Student: Which surface of the target, RNA polymerase subunit sigma-70 from Xanthomonadales, does this minibinder cover?

The target sequence is MTGAPRQPMDTTVPIEDERQAFAKQLQAHHGIVATVAASYCRDPDDRADLAQEIAIQLWRAWPKYDPARRFSTWMYRIALNVAISAVRNAAHRHRHAVRFDEALHDVEDPAPNDPQAEQQVRALHRFIHAQAPLDRALLLLYLDDRSHREMAEILGLSETNVATKISRLRQRIRNEL

The starting binder is MSYRQRVFYYKILIWLLEGQLGEMIRSGEASREEQERVARQIEAAERRLAEAARRLAEAERRQ

The two are predicted to dock like this:
Amino acid sequence: MTGAPRQPMDTTVPIEDERQAFAKQLQAHHGIVATVAASYCRDPDDRADLAQEIAIQLWRAWPKYDPARRFSTWMYRIALNVAISAVRNAAHRHRHAVRFDEALHDVEDPAPNDPQAEQQVRALHRFIHAQAPLDRALLLLYLDDRSHREMAEILGLSETNVATKISRLRQRIRNEL
Amino acid sequence: MSYRQRVFYYKILIWLLEGQLGEMIRSGEASREEQERVARQIEAAERRLAEAARRLAEAERRQ
């Protein structure tokens, strides 16, 4: 039997407003999610799945986001943690009730006409995917012009450790190519 | 390979080549011809990076 119907709290409007605010931020920084997914997954379907998982985890963490901290730093911390965890655990993601389509597409390039350049890029791609997930994250952040301090904050390393790891990573890539 | 992946890998390639050229210049052991060859490789990679970035921006505008 019904007691008086529970009047819905007026939370639906704030939740939808929060989703719109989050979607704007996700769109404004769309490159971060897509780039992390592309750096960790070779297969287009796996990239799309990882990008969605990252977006969902960002949404779940959104109420705890501290506006005193840079949004891009917060995004990288969550995105890279999700990607590294996915690679280490070989986890498969489930379809999500909420989908975030904001700039998460990653478009395949048809075969390019330059075989020599393509050979160099394929060799590099193969080598990078053989590296530890943390080293991949380090390289991605370095090439996105993140300071050593920001990289250390994102990855939970010291600035000295970041500098040493970058130097060693460059040497390893050079030696193998 | 996606355009986004090509942007990432061309950035890595340029980073490696610039380091190689810098070492060749500092050591003085590489001939001028060798230095110019690496410089041309950097320029070619930069053109390919620019093309991949342009295609990526075009693809993202369609979203």

Tutor: Its first helix lies across target helices bearing A34, V121, L140 and I173, while its N-terminus follows the target's acidic loop, D106 to D109. The structures and binding outcomes here are all predictions, with no measurements behind them.

Student: Rate M1F+E60N as a change to the starting binder.

Tutor: Beneficial, by prediction, so it becomes the best design so far. F1 keeps methionine's contacts with target V121 and H125 and adds R122, plausibly because a ring covers more surface. Position 60 only grazes target H30 either way, but the mutations arrive together, so credit is uncertain.

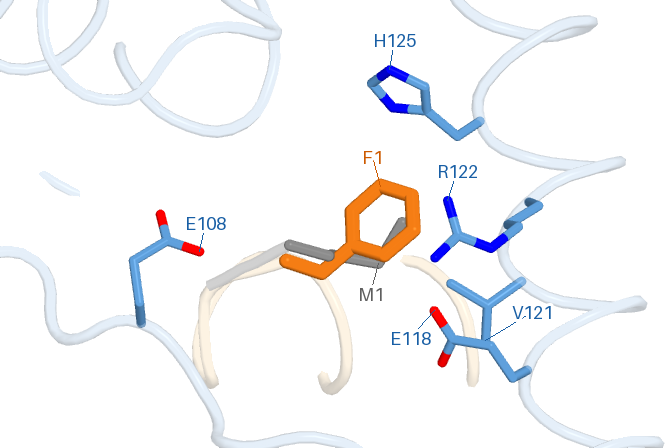
M1F beside target V121, R122 and H125, with the old side chain gray, the new one orange and target residues blue. Only one of the repeated predictions is pictured each time, with dashes for its possible hydrogen bonds; the description keeps to bonds found in a majority of the models.

Student: Does adding Q20E+A59Q improve recognition of the target?

Tutor: No, predicted recognition worsens greatly. E20 hardly reaches target R174, and Q59 loses alanine's close fit against target V107. Binder Y3 also loses its backbone hydrogen bond to V107, suggesting a disturbed hold on the loop.

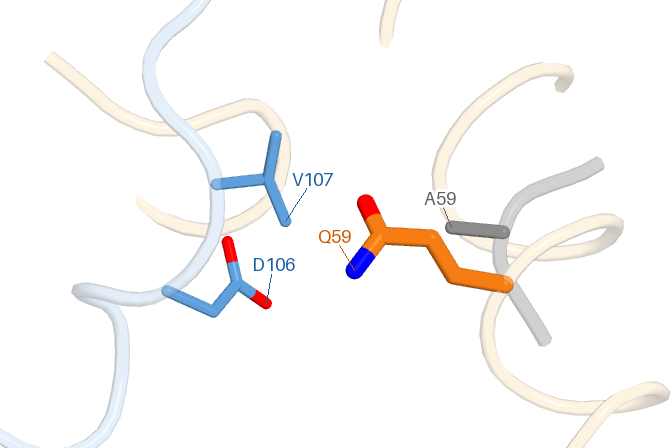
A59Q with target D106 and V107.

Student: Characterise the binding outcome of Y9L+A59Q.

Tutor: Essentially unchanged in the prediction, and not adopted. Leucine still touches target L124 and H125 but gives up V121 and tyrosine's hydrogen bond to H125. Q59 rests against target V107. New contacts from binder F1 and R4 may offset the losses.

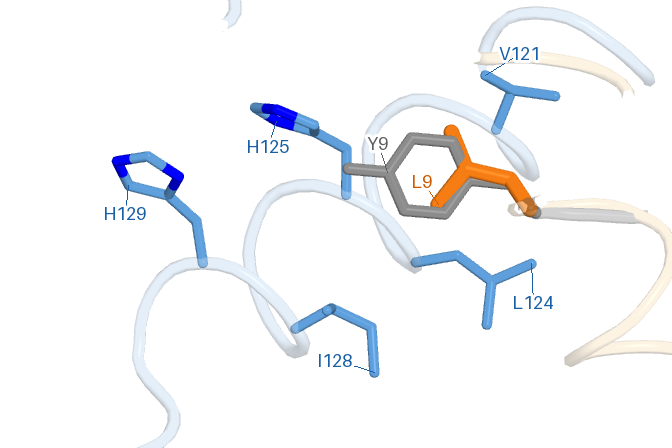
Y9L with target V121, L124 and H125.

Student: How do you rate R4Y+F8Y+L16F?

Tutor: Strongly beneficial, as modelled, and this is now the best design so far. Y4 trades a salt bridge with target D106 for a seat against H30, G31 and A34, hydrogen-bonding to H30. Glycine and alanine plausibly leave room for a ring. Y8 gains a hydrogen bond to the backbone of target L140, which phenylalanine's side chain cannot make. F16 extends leucine's contact with target I173 to R174 and L177. Their separate contributions are unresolved.

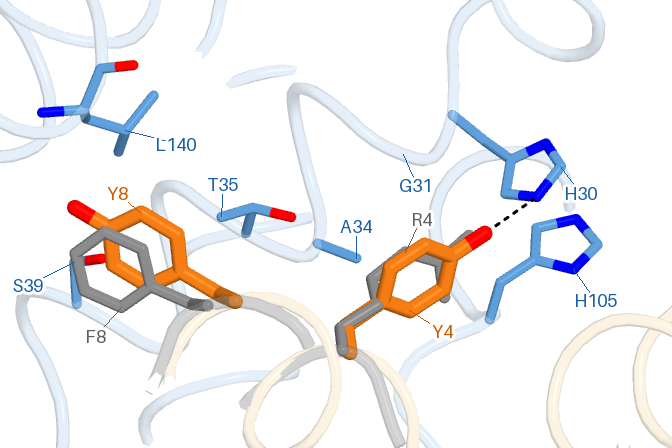
R4Y+F8Y with target H30, G31, A34, T35 and L140.

Student: Does L13K+Q20E give that design better recognition?

Tutor: No, computed recognition worsens. E20 forms salt bridges with target R170 and R174, but binder Y8 loses its hydrogen bond and F16 leaves target L177. K13, like leucine, only brushes target Q120 and L124, and its charge may suit that partly greasy spot poorly.

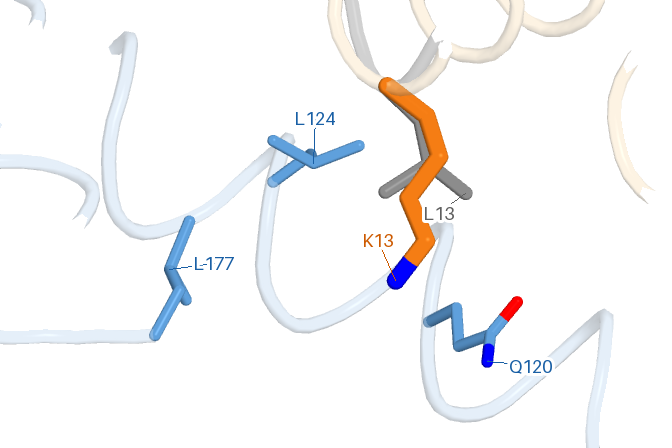
L13K with target Q120, L124 and L177.

Student: Characterise binding with F1M+Y9L.

Tutor: Impaired, by prediction. Methionine drops target R122, and leucine cannot hydrogen-bond to target H125. Since Y9L was tolerated in an earlier combination, the ring at position 1 may matter more, though the backgrounds differ.

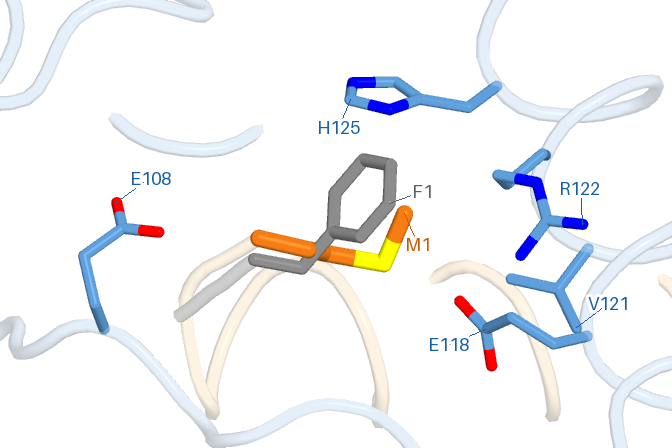
F1M with target V121, R122 and H125.

Student: Rate F1M+Y4R.

Tutor: Very harmful, most likely. No reliable bound arrangement emerges, so there are no new contacts to interpret. The variant removes the rings that met target R122 and H30.

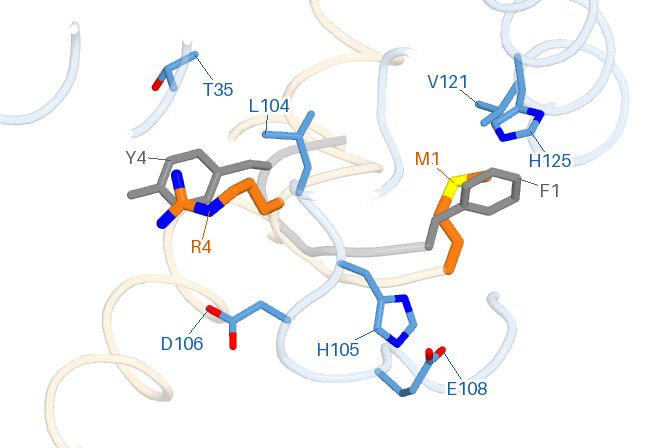
F1M+Y4R with target T35, D106, V121 and H125.

Student: Does Y4R+Y9L improve recognition?

Tutor: No, it is expected to worsen sharply. R4 lies along target A34, T35, A38 and D106, abandoning H30 and G31, while L9 loses target V121 and the hydrogen bond to H125. A flexible arginine may fill the shallow site less well than tyrosine.

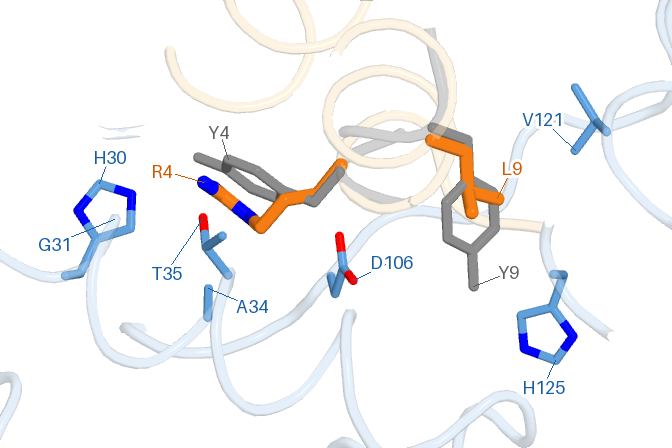
Y4R+Y9L with target H30, G31, A34, V121 and H125.

Student: Characterise the outcome of S2T+Y4R.

Tutor: Severely impaired binding is predicted. T2 keeps serine's hydrogen bond to target D106 and adds contact with V107 and E108. R4 hydrogen-bonds to target H30 but no longer lies against it or G31, so that bond seems insufficient without the ring.

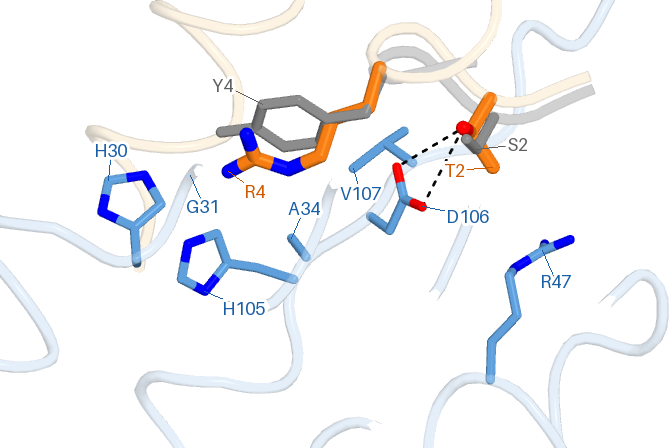
S2T+Y4R with target H30, G31, A34 and D106.

Student: What is your rating of F1V+R55W?

Tutor: Probably very harmful, with no dependable model of the complex. Valine is much shorter than the ring spanning target V121, R122 and H125, and tryptophan cannot replace R55's salt bridge to target D109. Either could be responsible.

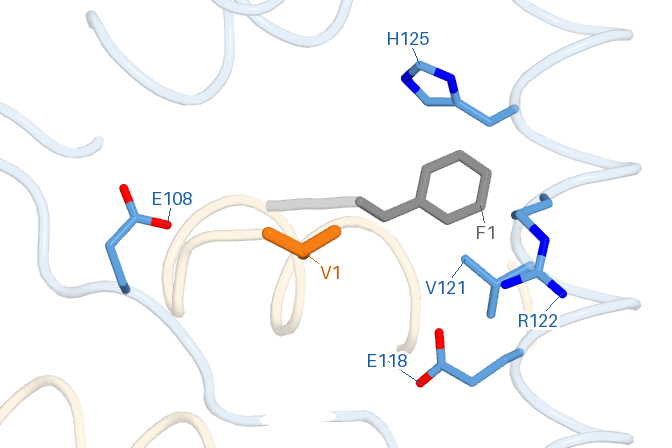
F1V with target V121, R122 and H125.

Student: Is recognition improved by F1M+Y8M+A59Q?

Tutor: No, the prediction is far worse, and the binder's placement is uncertain. A59 had no stable contact to lose, but the other mutations remove rings, along with the Y8 hydroxyl that reached the backbone of target L140.

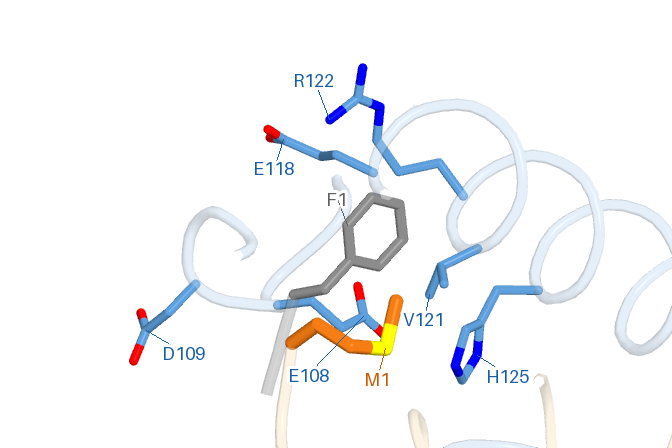
F1M with target V121, R122 and H125.

Student: Characterise Y4R+Y9L+A59Q.

Tutor: Greatly impaired in the model. R4 again leaves target H30 and G31, and L9 lacks the hydrogen bond to target H125. Q59 picks up target V107 without rescuing the pair.

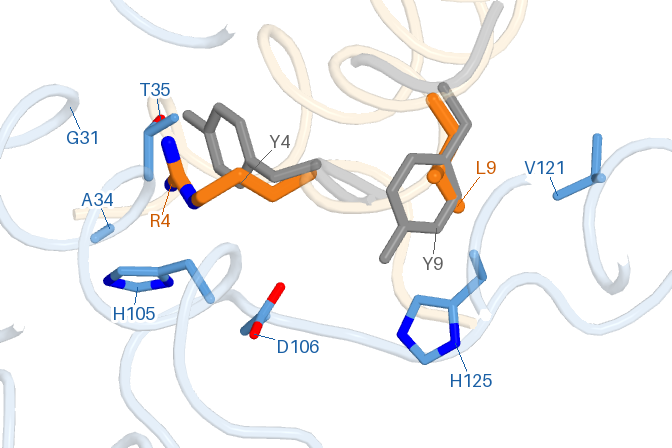
Y4R+Y9L with target G31, A34, V121 and H125.

Student: Rate S2T+Y4R+Q20E.

Tutor: Harmful, most likely, though less so than S2T+Y4R. T2 again spreads along the target loop, and R4 trades target H30 and G31 for a salt bridge with D106. E20 pairs with target R170 and R174, which may soften the loss here, although no variant carrying it beats the best design so far.

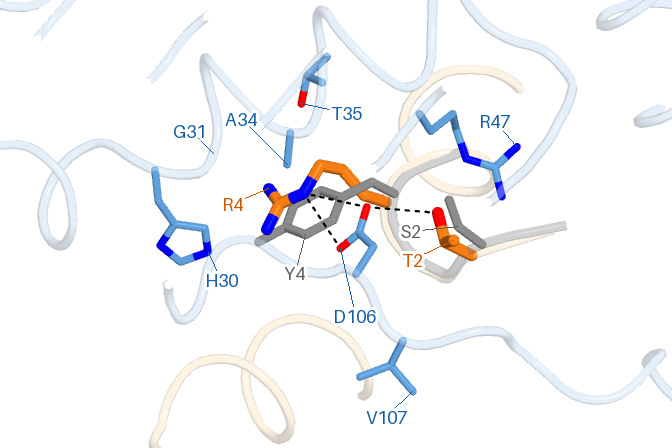
S2T+Y4R with target H30, G31, A34 and D106.

Student: Does F1M+Y8I+R48Y confer better recognition?

Tutor: No, modelled recognition falls steeply. M1 loses target R122. I8 still touches target T35 and L140 but has no hydroxyl for the backbone hydrogen bond. Y48 replaces the salt bridge to target D114 with a neutral hydrogen bond and loses the bond to Q120.

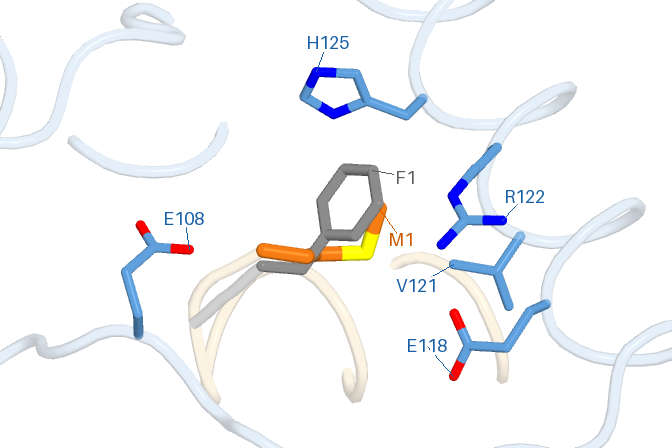
F1M with target V121, R122 and H125.

Student: How would you characterise Q5K+Q63S?

Tutor: Binding is predicted to be badly impaired, with no trustworthy placement. Q5 sat against target A38, and Q63 hydrogen-bonded to target H105. Lysine near target R47 might be repelled, but these modest contacts do not explain so large a drop.

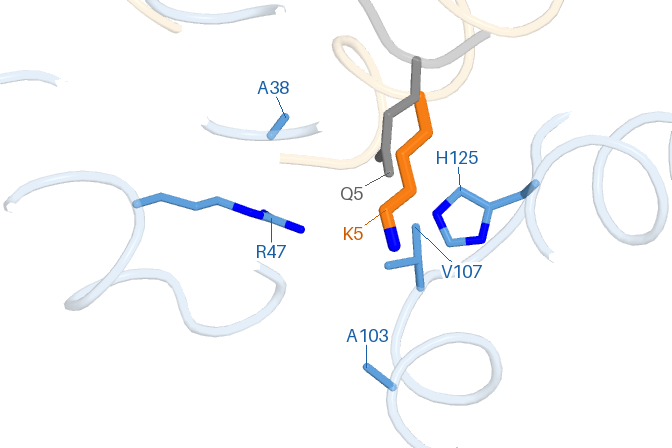
Q5K with target A38 and R47.

Student: Rate F1M+Y3L.

Tutor: Very harmful, by prediction. M1 loses target R122 and H125, and L3 loses tyrosine's contact with target E108. Both keep their backbone hydrogen bonds to the loop, suggesting that side-chain coverage matters too.

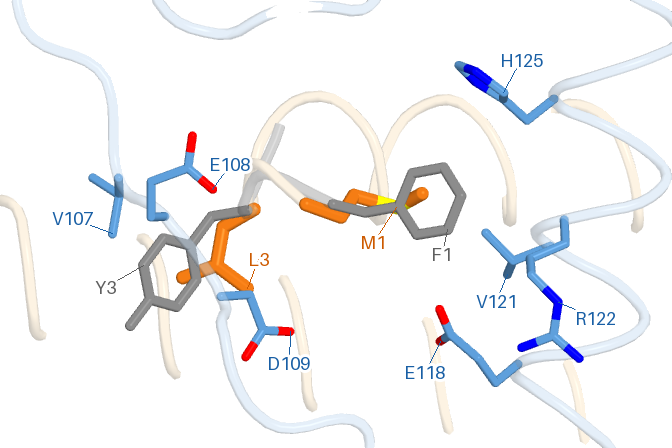
F1M+Y3L with target V107, E108, R122 and H125.

Student: Does Y9R+R48Y improve recognition?

Tutor: No, it is computed to be much worse, without a credible bound structure. Arginine would bring charge to the greasy patch at target V121 and L124, while Y48 cannot form the salt bridge to target D114. Both are plausible causes.

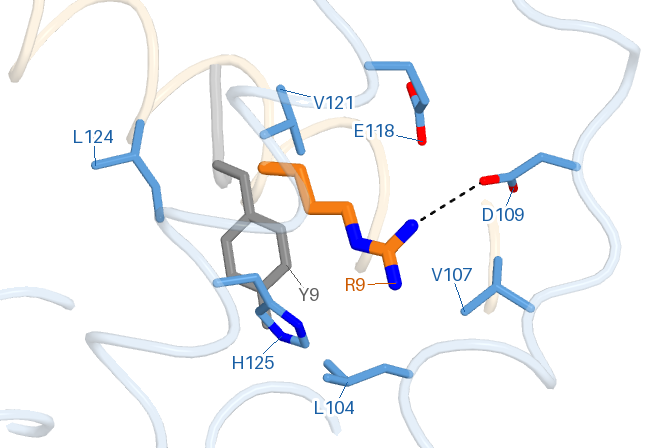
Y9R with target V121, L124 and H125.

Student: Which design is best overall?

Tutor: The one carrying M1F+R4Y+F8Y+L16F+E60N. It is predicted to bind far better than the start, with a confidently modelled interface.

Its sequence is FSYYQRVYYYKILIWFLEGQLGEMIRSGEASREEQERVARQIEAAERRLAEAARRLAEANRRQ

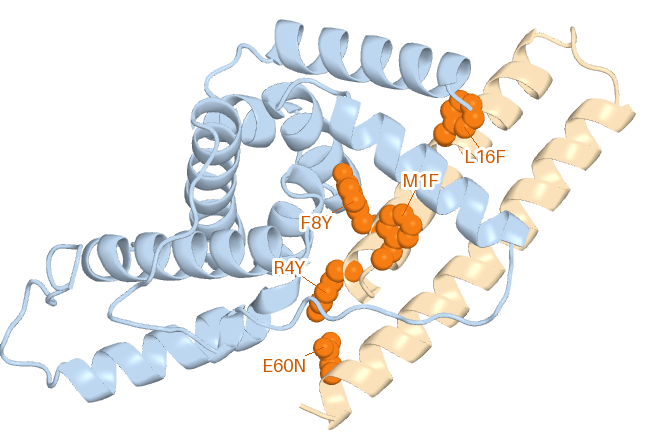
The final complex, with the target pale blue, the binder pale orange and side chains that differ from the start as orange spheres.

Student: What does this target want from a binder?

Tutor: The predictions favor aromatic side chains at the N-terminus and along the first helix: F1 over target V121, R122 and H125, Y3 along the loop, and F16 beside I173 and L177. Tyrosines at 4, 8 and 9 pair a ring with a hydrogen bond, to target H30, the L140 backbone and H125 respectively. Binder I12 and W15, never varied, cover the hydrophobic patch around target L139 and L143, while binder R6, R48 and R55 meet the acidic D109, D114 and E118.

They disfavor arginine at 4, smaller side chains at 1, 3 or 8, added positive charge at 5, 9 or 13, and aromatic replacements for R48 or R55. Because every variant combines mutations, each preference is an inference.